The target is an anti-sigma factor antagonist from Tindallia, possibly a single domain of the full protein. The binder, a nanobody (VHH), addresses a mostly helical site that mixes hydrophobic and charged side chains. All structures and outcomes here come from a structure prediction model, and real binding may differ.

Target sequence: MNYEIQNGVLTFKFQYNPTASNINEFLKYMYQIIDTKEIYDEVVMDFSEVQYVDSTGITFLIGIYRYLSKMKKSFRIINARKEIVDLFEIVNMTNLFQVNY

Starting nanobody: QVQLQESGGGLVQAGGSLRLSCAASGSIYFLILMGWYRQAPGKQRELVAHSTIGGKTKYADSVKGRFTISRDNAKNTVYLQMNSLKPEDTAVYYCNADDWGRFGALEDYWGQGTQVTVSS

Predicted complex (target, then binder):
């Protein structure tokens, strides 16, 4: 997983699908970056390489959104496949944060 | 799954000090945030202070310079040192904690509250 900070936006690029099999590998890493970096107002997750998200991945993304909200930071997903955007609409995640193609 | 045990509340005269403690126990995985909220009679619950596991802190403007949050990660315990207390600090103080569970679920926990009363 790579990250960059540009123009007040912290962007994570997922190189693996966010699923039950791999969430624990990067949860503490992502949290450490979110908590220690100071010059950003928004977190963006780039899903350009993500093909599949399971229910654990959904729960993780909701958790990230809720945590960032307590820290007064915004959250959105970009470059998501149609199937993933459709899934997020079905589970009402798009009411919480933006999910873009 | 996570229990929060508060202590240290009580009655104190204006200008005095109190120290609140809150210990978390139970099935803790990654306790990312601990802090204190308060609710005065007839008012909404408000954030007083919080501390991340990495030591980043935030304070309400009304308590800056008077209150200090600190955290002992080895004991899963958060403290609130309250100095220069004013009658407007009178409230029930609630411990709050977020634990990031093993499977990505962020769980929010609350203590039962401890009364702080500041007399003029």
């Amino acid at each position: 997983m790579n990250y960059e900070i540009q123009n007040g936006v912290l962007t994570f690029k997922f190189q693996y699908n966010p699923t039950a099999s791999n969430i624990n590998e990067f949860l503490k890493y992502m949290y450490q970056i979110i908590d220690t970096k100071e010059i950003y107002d928004e977190v963006v997750m780039d899903f350009s390489e993500v093909q599949y998200v399971d229910s654990t991945g959904i729960t993780f993304l909701i958790g990230i959104y809720r945590y960032l909200s307590k820290m007064k930071k915004s959250f959105r997903i970009i470059n998501a496949r149609k199937e993933i955007v459709d899934l997020f609409e079905i589970v009402n995640m798009t009411n919480l944060f933006q999910v873009n193609y | 799954q996570v229990q929060l045990q508060e202590s240290g509340g009580g009655l104190v005269q204006a200008g005095g000090s109190l120290r609140l403690s809150c210990a978390a126990s139970g099935s803790i995985y990654f306790l990312i945030l601990m802090g204190w909220y308060r609710q005065a009679p007839g008012k909404q619950r408000e954030l007083v202070a919080h501390s991340t596991i990495g030591g980043k802190t935030k304070y309400a403007d009304s308590v800056k310079g008077r209150f200090t949050i600190s955290r002992d990660n080895a004991k899963n315990t958060v403290y609130l040192q309250m100095n220069s207390l004013k009658p407007e600090d009178t409230a029930v103080y609630y411990c709050n904690a977020d634990d990031w569970g093993r499977f990505g679920a962020l769980e929010d926990y609350w203590g039962q509250g401890t009364q702080v009363t500041v007399s003029s």

Residues are numbered sequentially along each chain, not by an antibody scheme. All mutations are in the binder, and each design is built on and compared with the incumbent, the best design up to that point.

## Design 1

T52Y/R102N scores far below the starting design. Originally, binder T52 in CDR2 hydrogen-bonds to target D35, and the backbone of R102 in CDR3 bonds to target N24. The mutant cannot be placed reliably on the target, so its contacts offer no explanation.

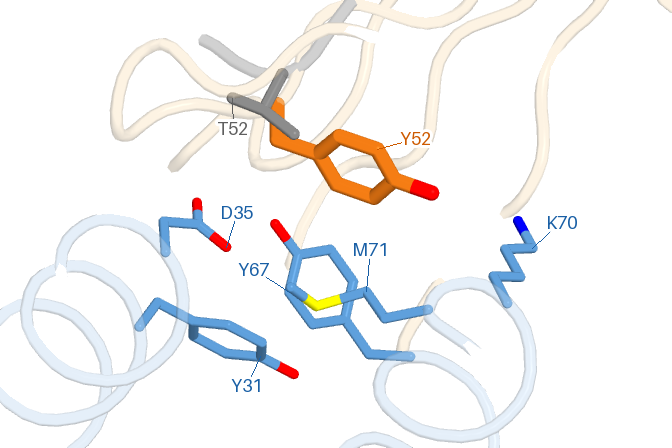
T52Y near target Y31, D35 and Y67, with the old side chain gray, the new one orange and target residues blue. Here and below, any dashes link polar atoms that lie close in one sampled model; the text goes by what most predictions agree on, which may be fewer bonds.

## Design 2

I53R/W100F is a better predicted binder and becomes the incumbent. In CDR3, F100 keeps the tryptophan's contacts with target L27, G63 and I64 but not F60. In CDR2, R53 lies against target Y31 as isoleucine did. Binder F30 also reaches target L27, so a smaller ring may let neighbors settle into this hydrophobic patch, though neither mutation is isolated.

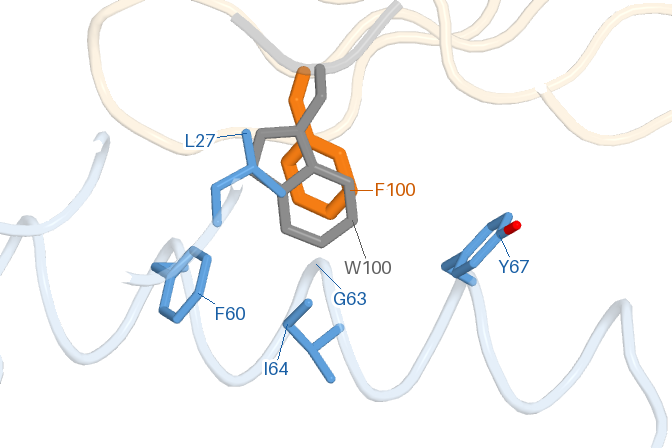
W100F with target L27, F60, G63, I64 and Y67.

## Design 3

With Y29D/A105G, predicted affinity is far lower. In CDR1, D29 trades the tyrosine's hydrogen bond to target N24 for a salt bridge with target K28. In CDR3, G105 gains a backbone bond to target R66. However, the nanobody repositions, losing contacts from H50 to target M71 and from R53 to target Y31, which may outweigh the new bonds.

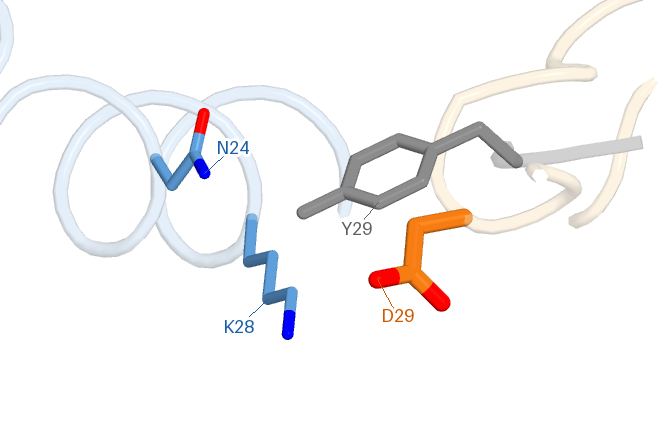
Y29D with target N24 and K28.

## Design 4

F103S/G104A scores below the incumbent. In CDR3, S103 only grazes target T56 and T59, like the phenylalanine, while the added methyl of A104 meets target F60. Binder F100 loses target I64 and R53 loses target Y31, suggesting that even a small addition here can unsettle packing elsewhere.

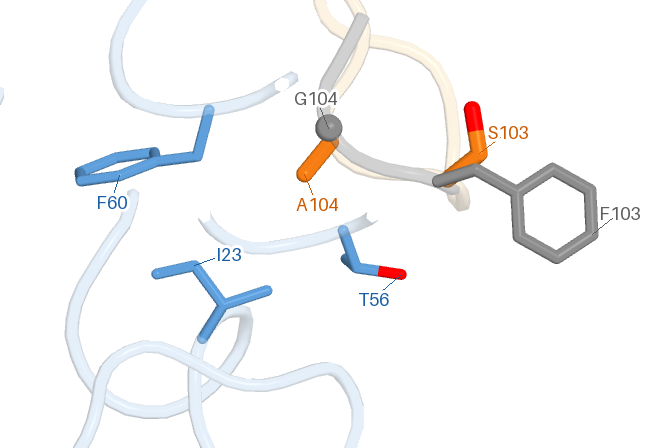
F103S/G104A with target I23, T56 and F60.

## Design 5

F103Y/L106H is a much poorer predicted binder. Y103 makes fuller contact, reaching target A20, N24 and T56. In CDR3, H106 keeps target G63 and Y67 but gives up R66 and hydrogen-bonds to Y31. Binder F30 and R53 both lose target Y31, so the polar ring may be competing with them for it.

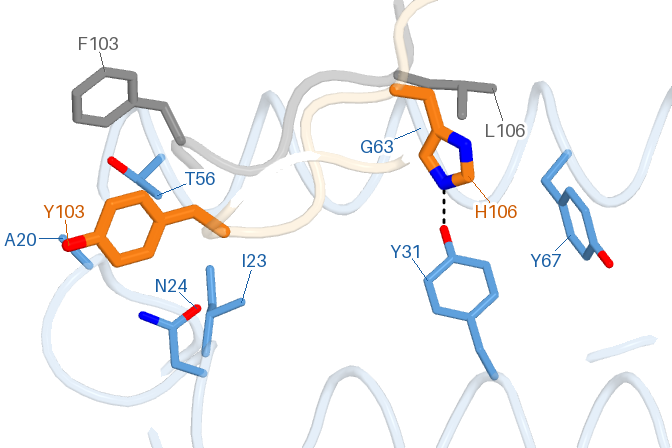
F103Y/L106H with target A20, N24, Y31, T56, G63 and Y67.

## Design 6

Predicted affinity is higher for I32V/G54S, which is carried forward. In CDR1, the shorter V32 retains packing against target Y31 and Y67 and adds a backbone hydrogen bond to Y31. In CDR2, G54's backbone bond to target Y31 gives way to S54 bonding target D35 through both backbone and hydroxyl. A small donor suits a carboxylate, although either mutation could supply the gain.

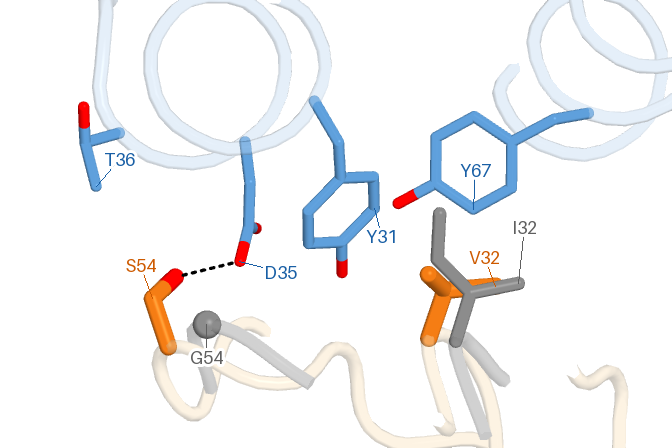
I32V/G54S with target Y31, D35, T36 and Y67.

## Design 7

T52K/G104I scores well below the incumbent. K52 touches target D35 but loses the threonine's hydrogen bond and forms no salt bridge. I104 presses against target I23, L27 and F60, which glycine only skirted. Binder R53 comes away from target Y31, so the added hydrophobic contact appears not to compensate for a disturbed CDR2.

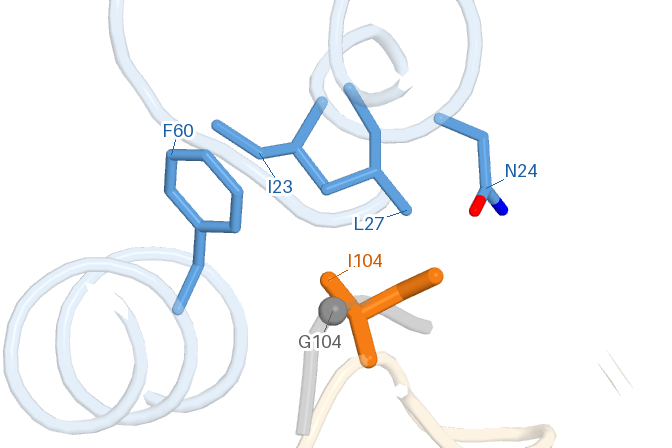
G104I with target I23, N24, L27 and F60.

## Design 8

A105H/L106W is a poorer predicted binder. H105 stays as marginal to target T59 as alanine. W106 keeps target G63 and Y67 but loses leucine's packing and backbone bond with target R66. The salt bridge from binder D108 to target K70 also disappears, perhaps because the large indole displaces this end of CDR3.

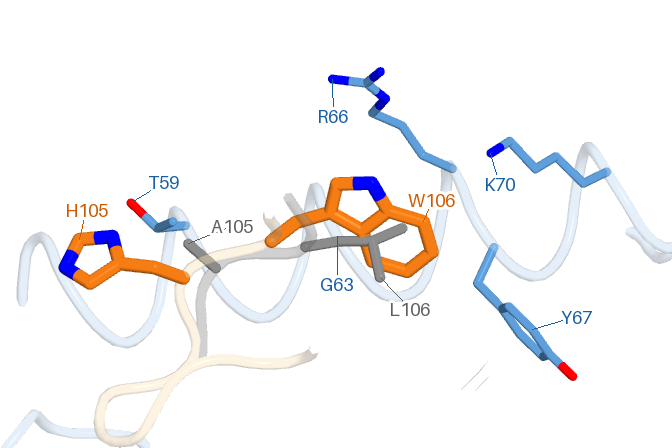
A105H/L106W with target T59, G63, R66, Y67 and K70.

## Design 9

F30L/E107D scores above the incumbent and replaces it. In CDR1, L30 covers target K28 and Y31 as phenylalanine did, while CDR3 position 107 has no persistent contact with either acid. Binder Y29 gains contact with target L27 and a bond to the N24 backbone, and S54 adds one to the target D35 backbone. The gain may therefore be indirect, through better seating of neighbors.

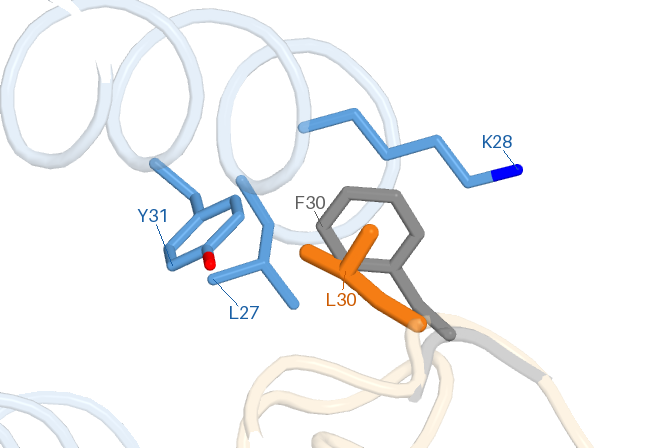
F30L with target L27, K28 and Y31.

## Design 10

Y29I/G104W gives far lower predicted affinity. I29 has no lasting contact, forfeiting the tyrosine's hydrogen bond to target N24 and its packing against L27 and K28. W104 reaches target I23, N24 and L27, but binder L30 loses target K28 and F100 loses target Y67. The indole may be wedging the partners apart.

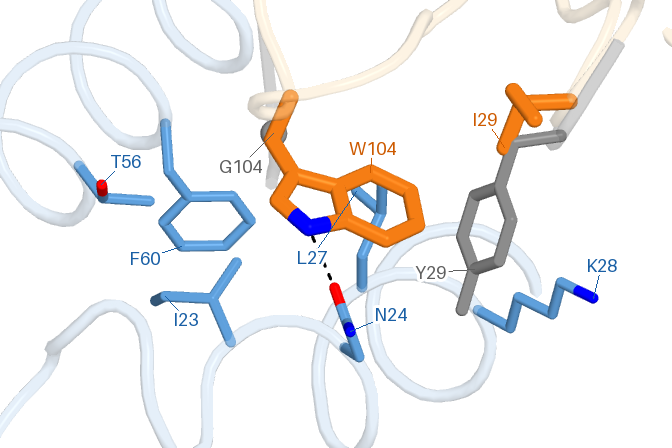
Y29I/G104W with target I23, N24, L27, K28 and F60.

## Design 11

K56R/R102S scores below the incumbent. In CDR2, R56 keeps the lysine's hydrogen bonds to the target backbone at D35 and K37 and adds a salt bridge with E38. S102 forms a backbone bond to target N24, which arginine only brushed, while binder Y29 loses its bond there. These mostly favorable changes do not explain the result.

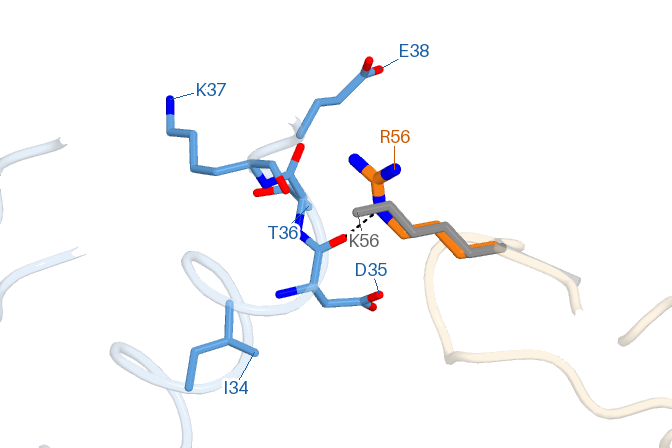
K56R with target D35, K37 and E38.

## Design 12

F103L/L106G is a far poorer predicted binder. L103 weakens the phenylalanine's contact with target T56. G106 loses all of leucine's interactions with target G63, R66 and Y67. Leaving that helical surface uncovered is a plausible main cause, and glycine may also loosen the loop.

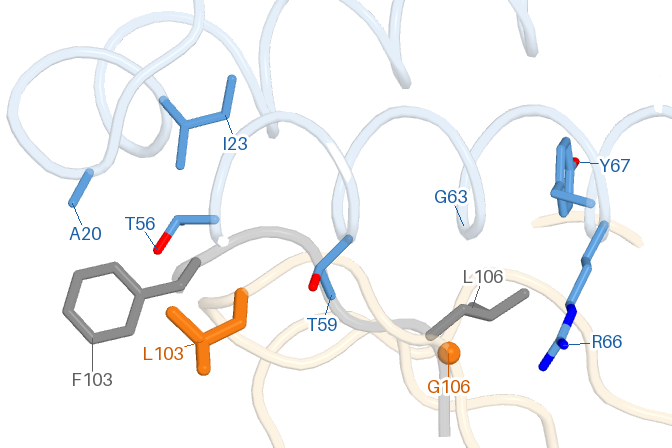
F103L/L106G with target T56, G63, R66 and Y67.

## Design 13

For V32S/F103V, predicted affinity is much lower. S32 loses valine's packing against target Y31 and Y67 and its backbone bond, and V103 keeps only slight contact with target T56. The nanobody reorients, with its L31 moving onto those tyrosines and its Y29 leaving target N24, L27 and K28. Serine is probably too small and polar to hold the aromatic pair.

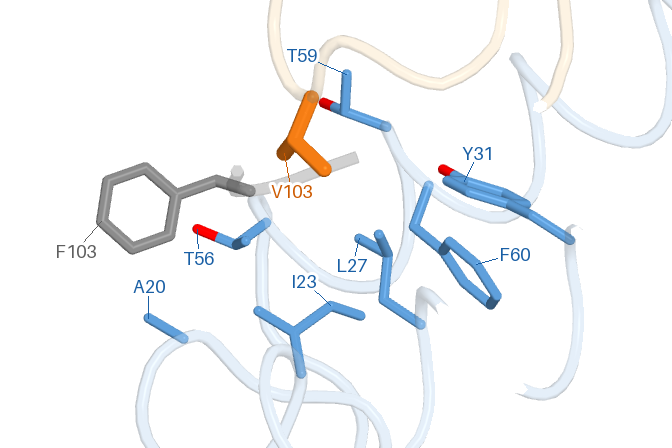
F103V with target T56, T59 and F60.

## Design 14

G101A/F103Y scores below the incumbent. In CDR3, A101 remains at the fringe of target L27, like glycine. Y103 keeps target T56 and adds packing and a backbone bond with target N24, while binder Y29 loses its bond to that residue. One interaction may simply be displacing another.

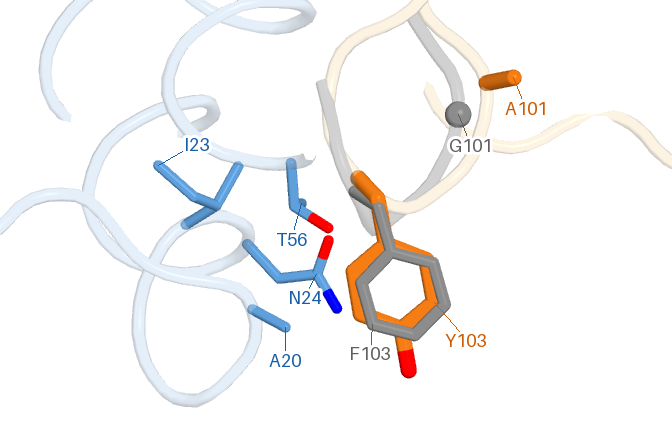
G101A/F103Y with target A20, I23, N24 and T56.

## Design 15

Y29F/G104S is a poorer predicted binder. F29 rests against target N24 and K28 but loses L27 and, lacking a hydroxyl, the hydrogen bond to N24. S104 fills space beside target I23 and F60, and binder L30 loses target K28. Both the missing donor and crowding at position 104 are plausible causes.

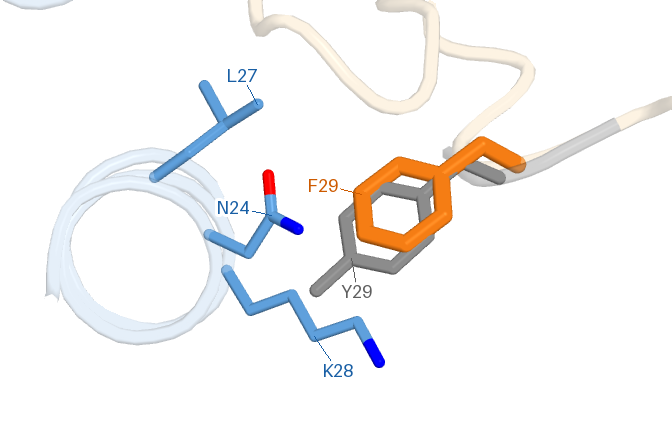
Y29F with target N24, L27 and K28.

## Design 16

G101N/L106I lowers predicted affinity. N101 stays peripheral to target L27. I106 keeps target G63 and Y67 but loses both packing and the backbone bond with target R66, and binder Y29 loses its bond to target N24. Since isoleucine matches leucine in size, side-chain shape may matter at position 106.

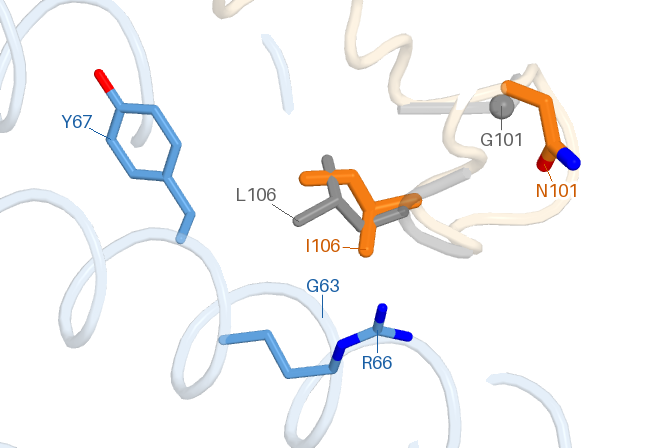
G101N/L106I with target G63, R66 and Y67.

## Design 17

G104N/L106F scores far below the incumbent. N104 only grazes target T59, away from the hydrophobic residues that glycine approached. F106 keeps packing against target R66 but loses G63, Y67 and the backbone bond. The rigid ring appears unable to span the surface that leucine covers.

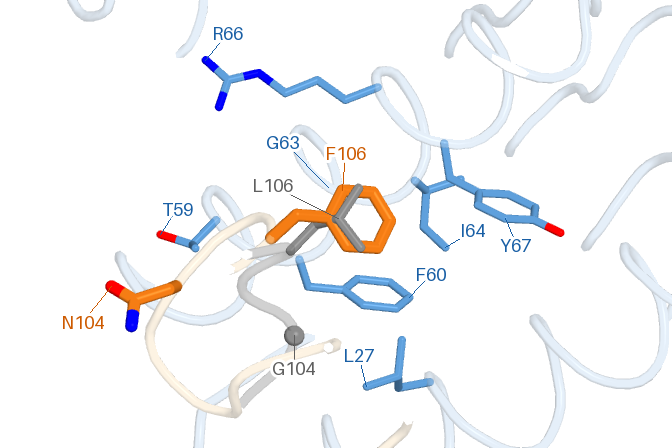
G104N/L106F with target L27, T59, F60, G63, R66 and Y67.

## Design 18

Y29N/G101D is a better predicted binder and becomes the incumbent. N29 gives up the tyrosine's packing against target L27 and K28, and hydrogen-bonds to the N24 side chain instead of its backbone. D101 lies loosely beside target N24 and L27, and binder R102 now settles against N24. A compact amide is a natural partner for asparagine, but the two mutations cannot be separated.

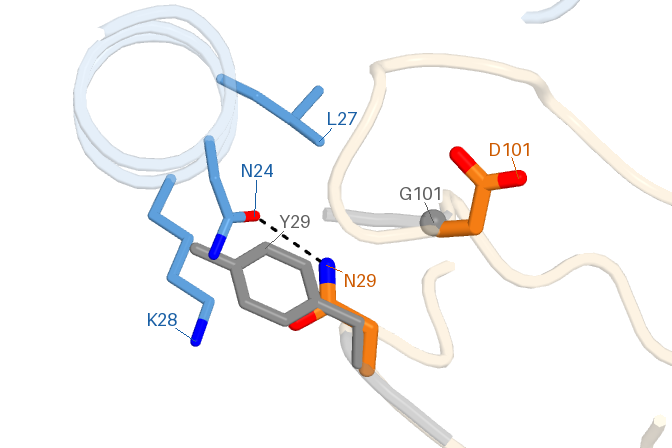
Y29N/G101D with target N24, L27 and K28.

## Design 19

R53L/K58E scores about level with the incumbent, which is retained. L53 reproduces arginine's packing and backbone bond with target Y31, suggesting that neither needs a charge. Beside target K72, E58 in CDR2 turns a like-charge pairing into a salt bridge. The contacts do not explain why this brings no net gain.

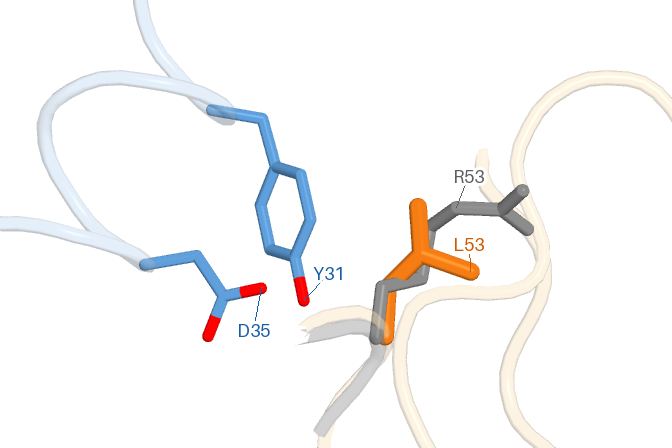
R53L with target Y31 and D35.

## Final design and site preferences

Design 18 is the best overall. It combines Y29N/F30L/I32V/I53R/G54S/W100F/G101D/E107D, scores far above the starting nanobody and has a confidently predicted interface.

Final sequence: QVQLQESGGGLVQAGGSLRLSCAASGSINLLVLMGWYRQAPGKQRELVAHSTRSGKTKYADSVKGRFTISRDNAKNTVYLQMNSLKPEDTAVYYCNADDFDRFGALDDYWGQGTQVTVSS

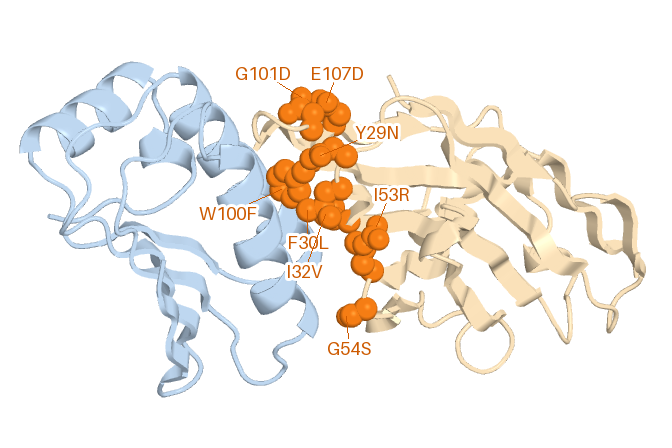
The final complex, with the target pale blue, the binder pale orange and side chains that differ from the start as orange spheres.

Because mutations come in pairs, the preferences at single positions are inferences. The predictions favor moderately sized hydrophobic side chains at the center of the site: binder L30 against target L27, K28 and Y31, V32 against target Y31 and Y67, and F100 against target L27, G63, I64 and Y67. Binder L33 covers target M71. Leucine at binder position 106 spans target G63, R66 and Y67, and every design replacing it scores lower.

Around this center, the predictions favor compact hydrogen-bonding residues, with binder N29 facing target N24 and binder T52 and S54 facing target D35. In the final model, binder K56 pairs with target E38 and binder D98 with target K70. Binder position 53 appears to accept either arginine or leucine against target Y31.

The predictions disfavor any side chain tried in place of binder G104, replacement of F103, long or bulky residues at 52, serine at 32, and residues at 29 that do not hydrogen-bond to target N24. Added salt bridges do not by themselves signal higher predicted affinity, and new contacts are best avoided when they cost existing ones with target Y31 or R66.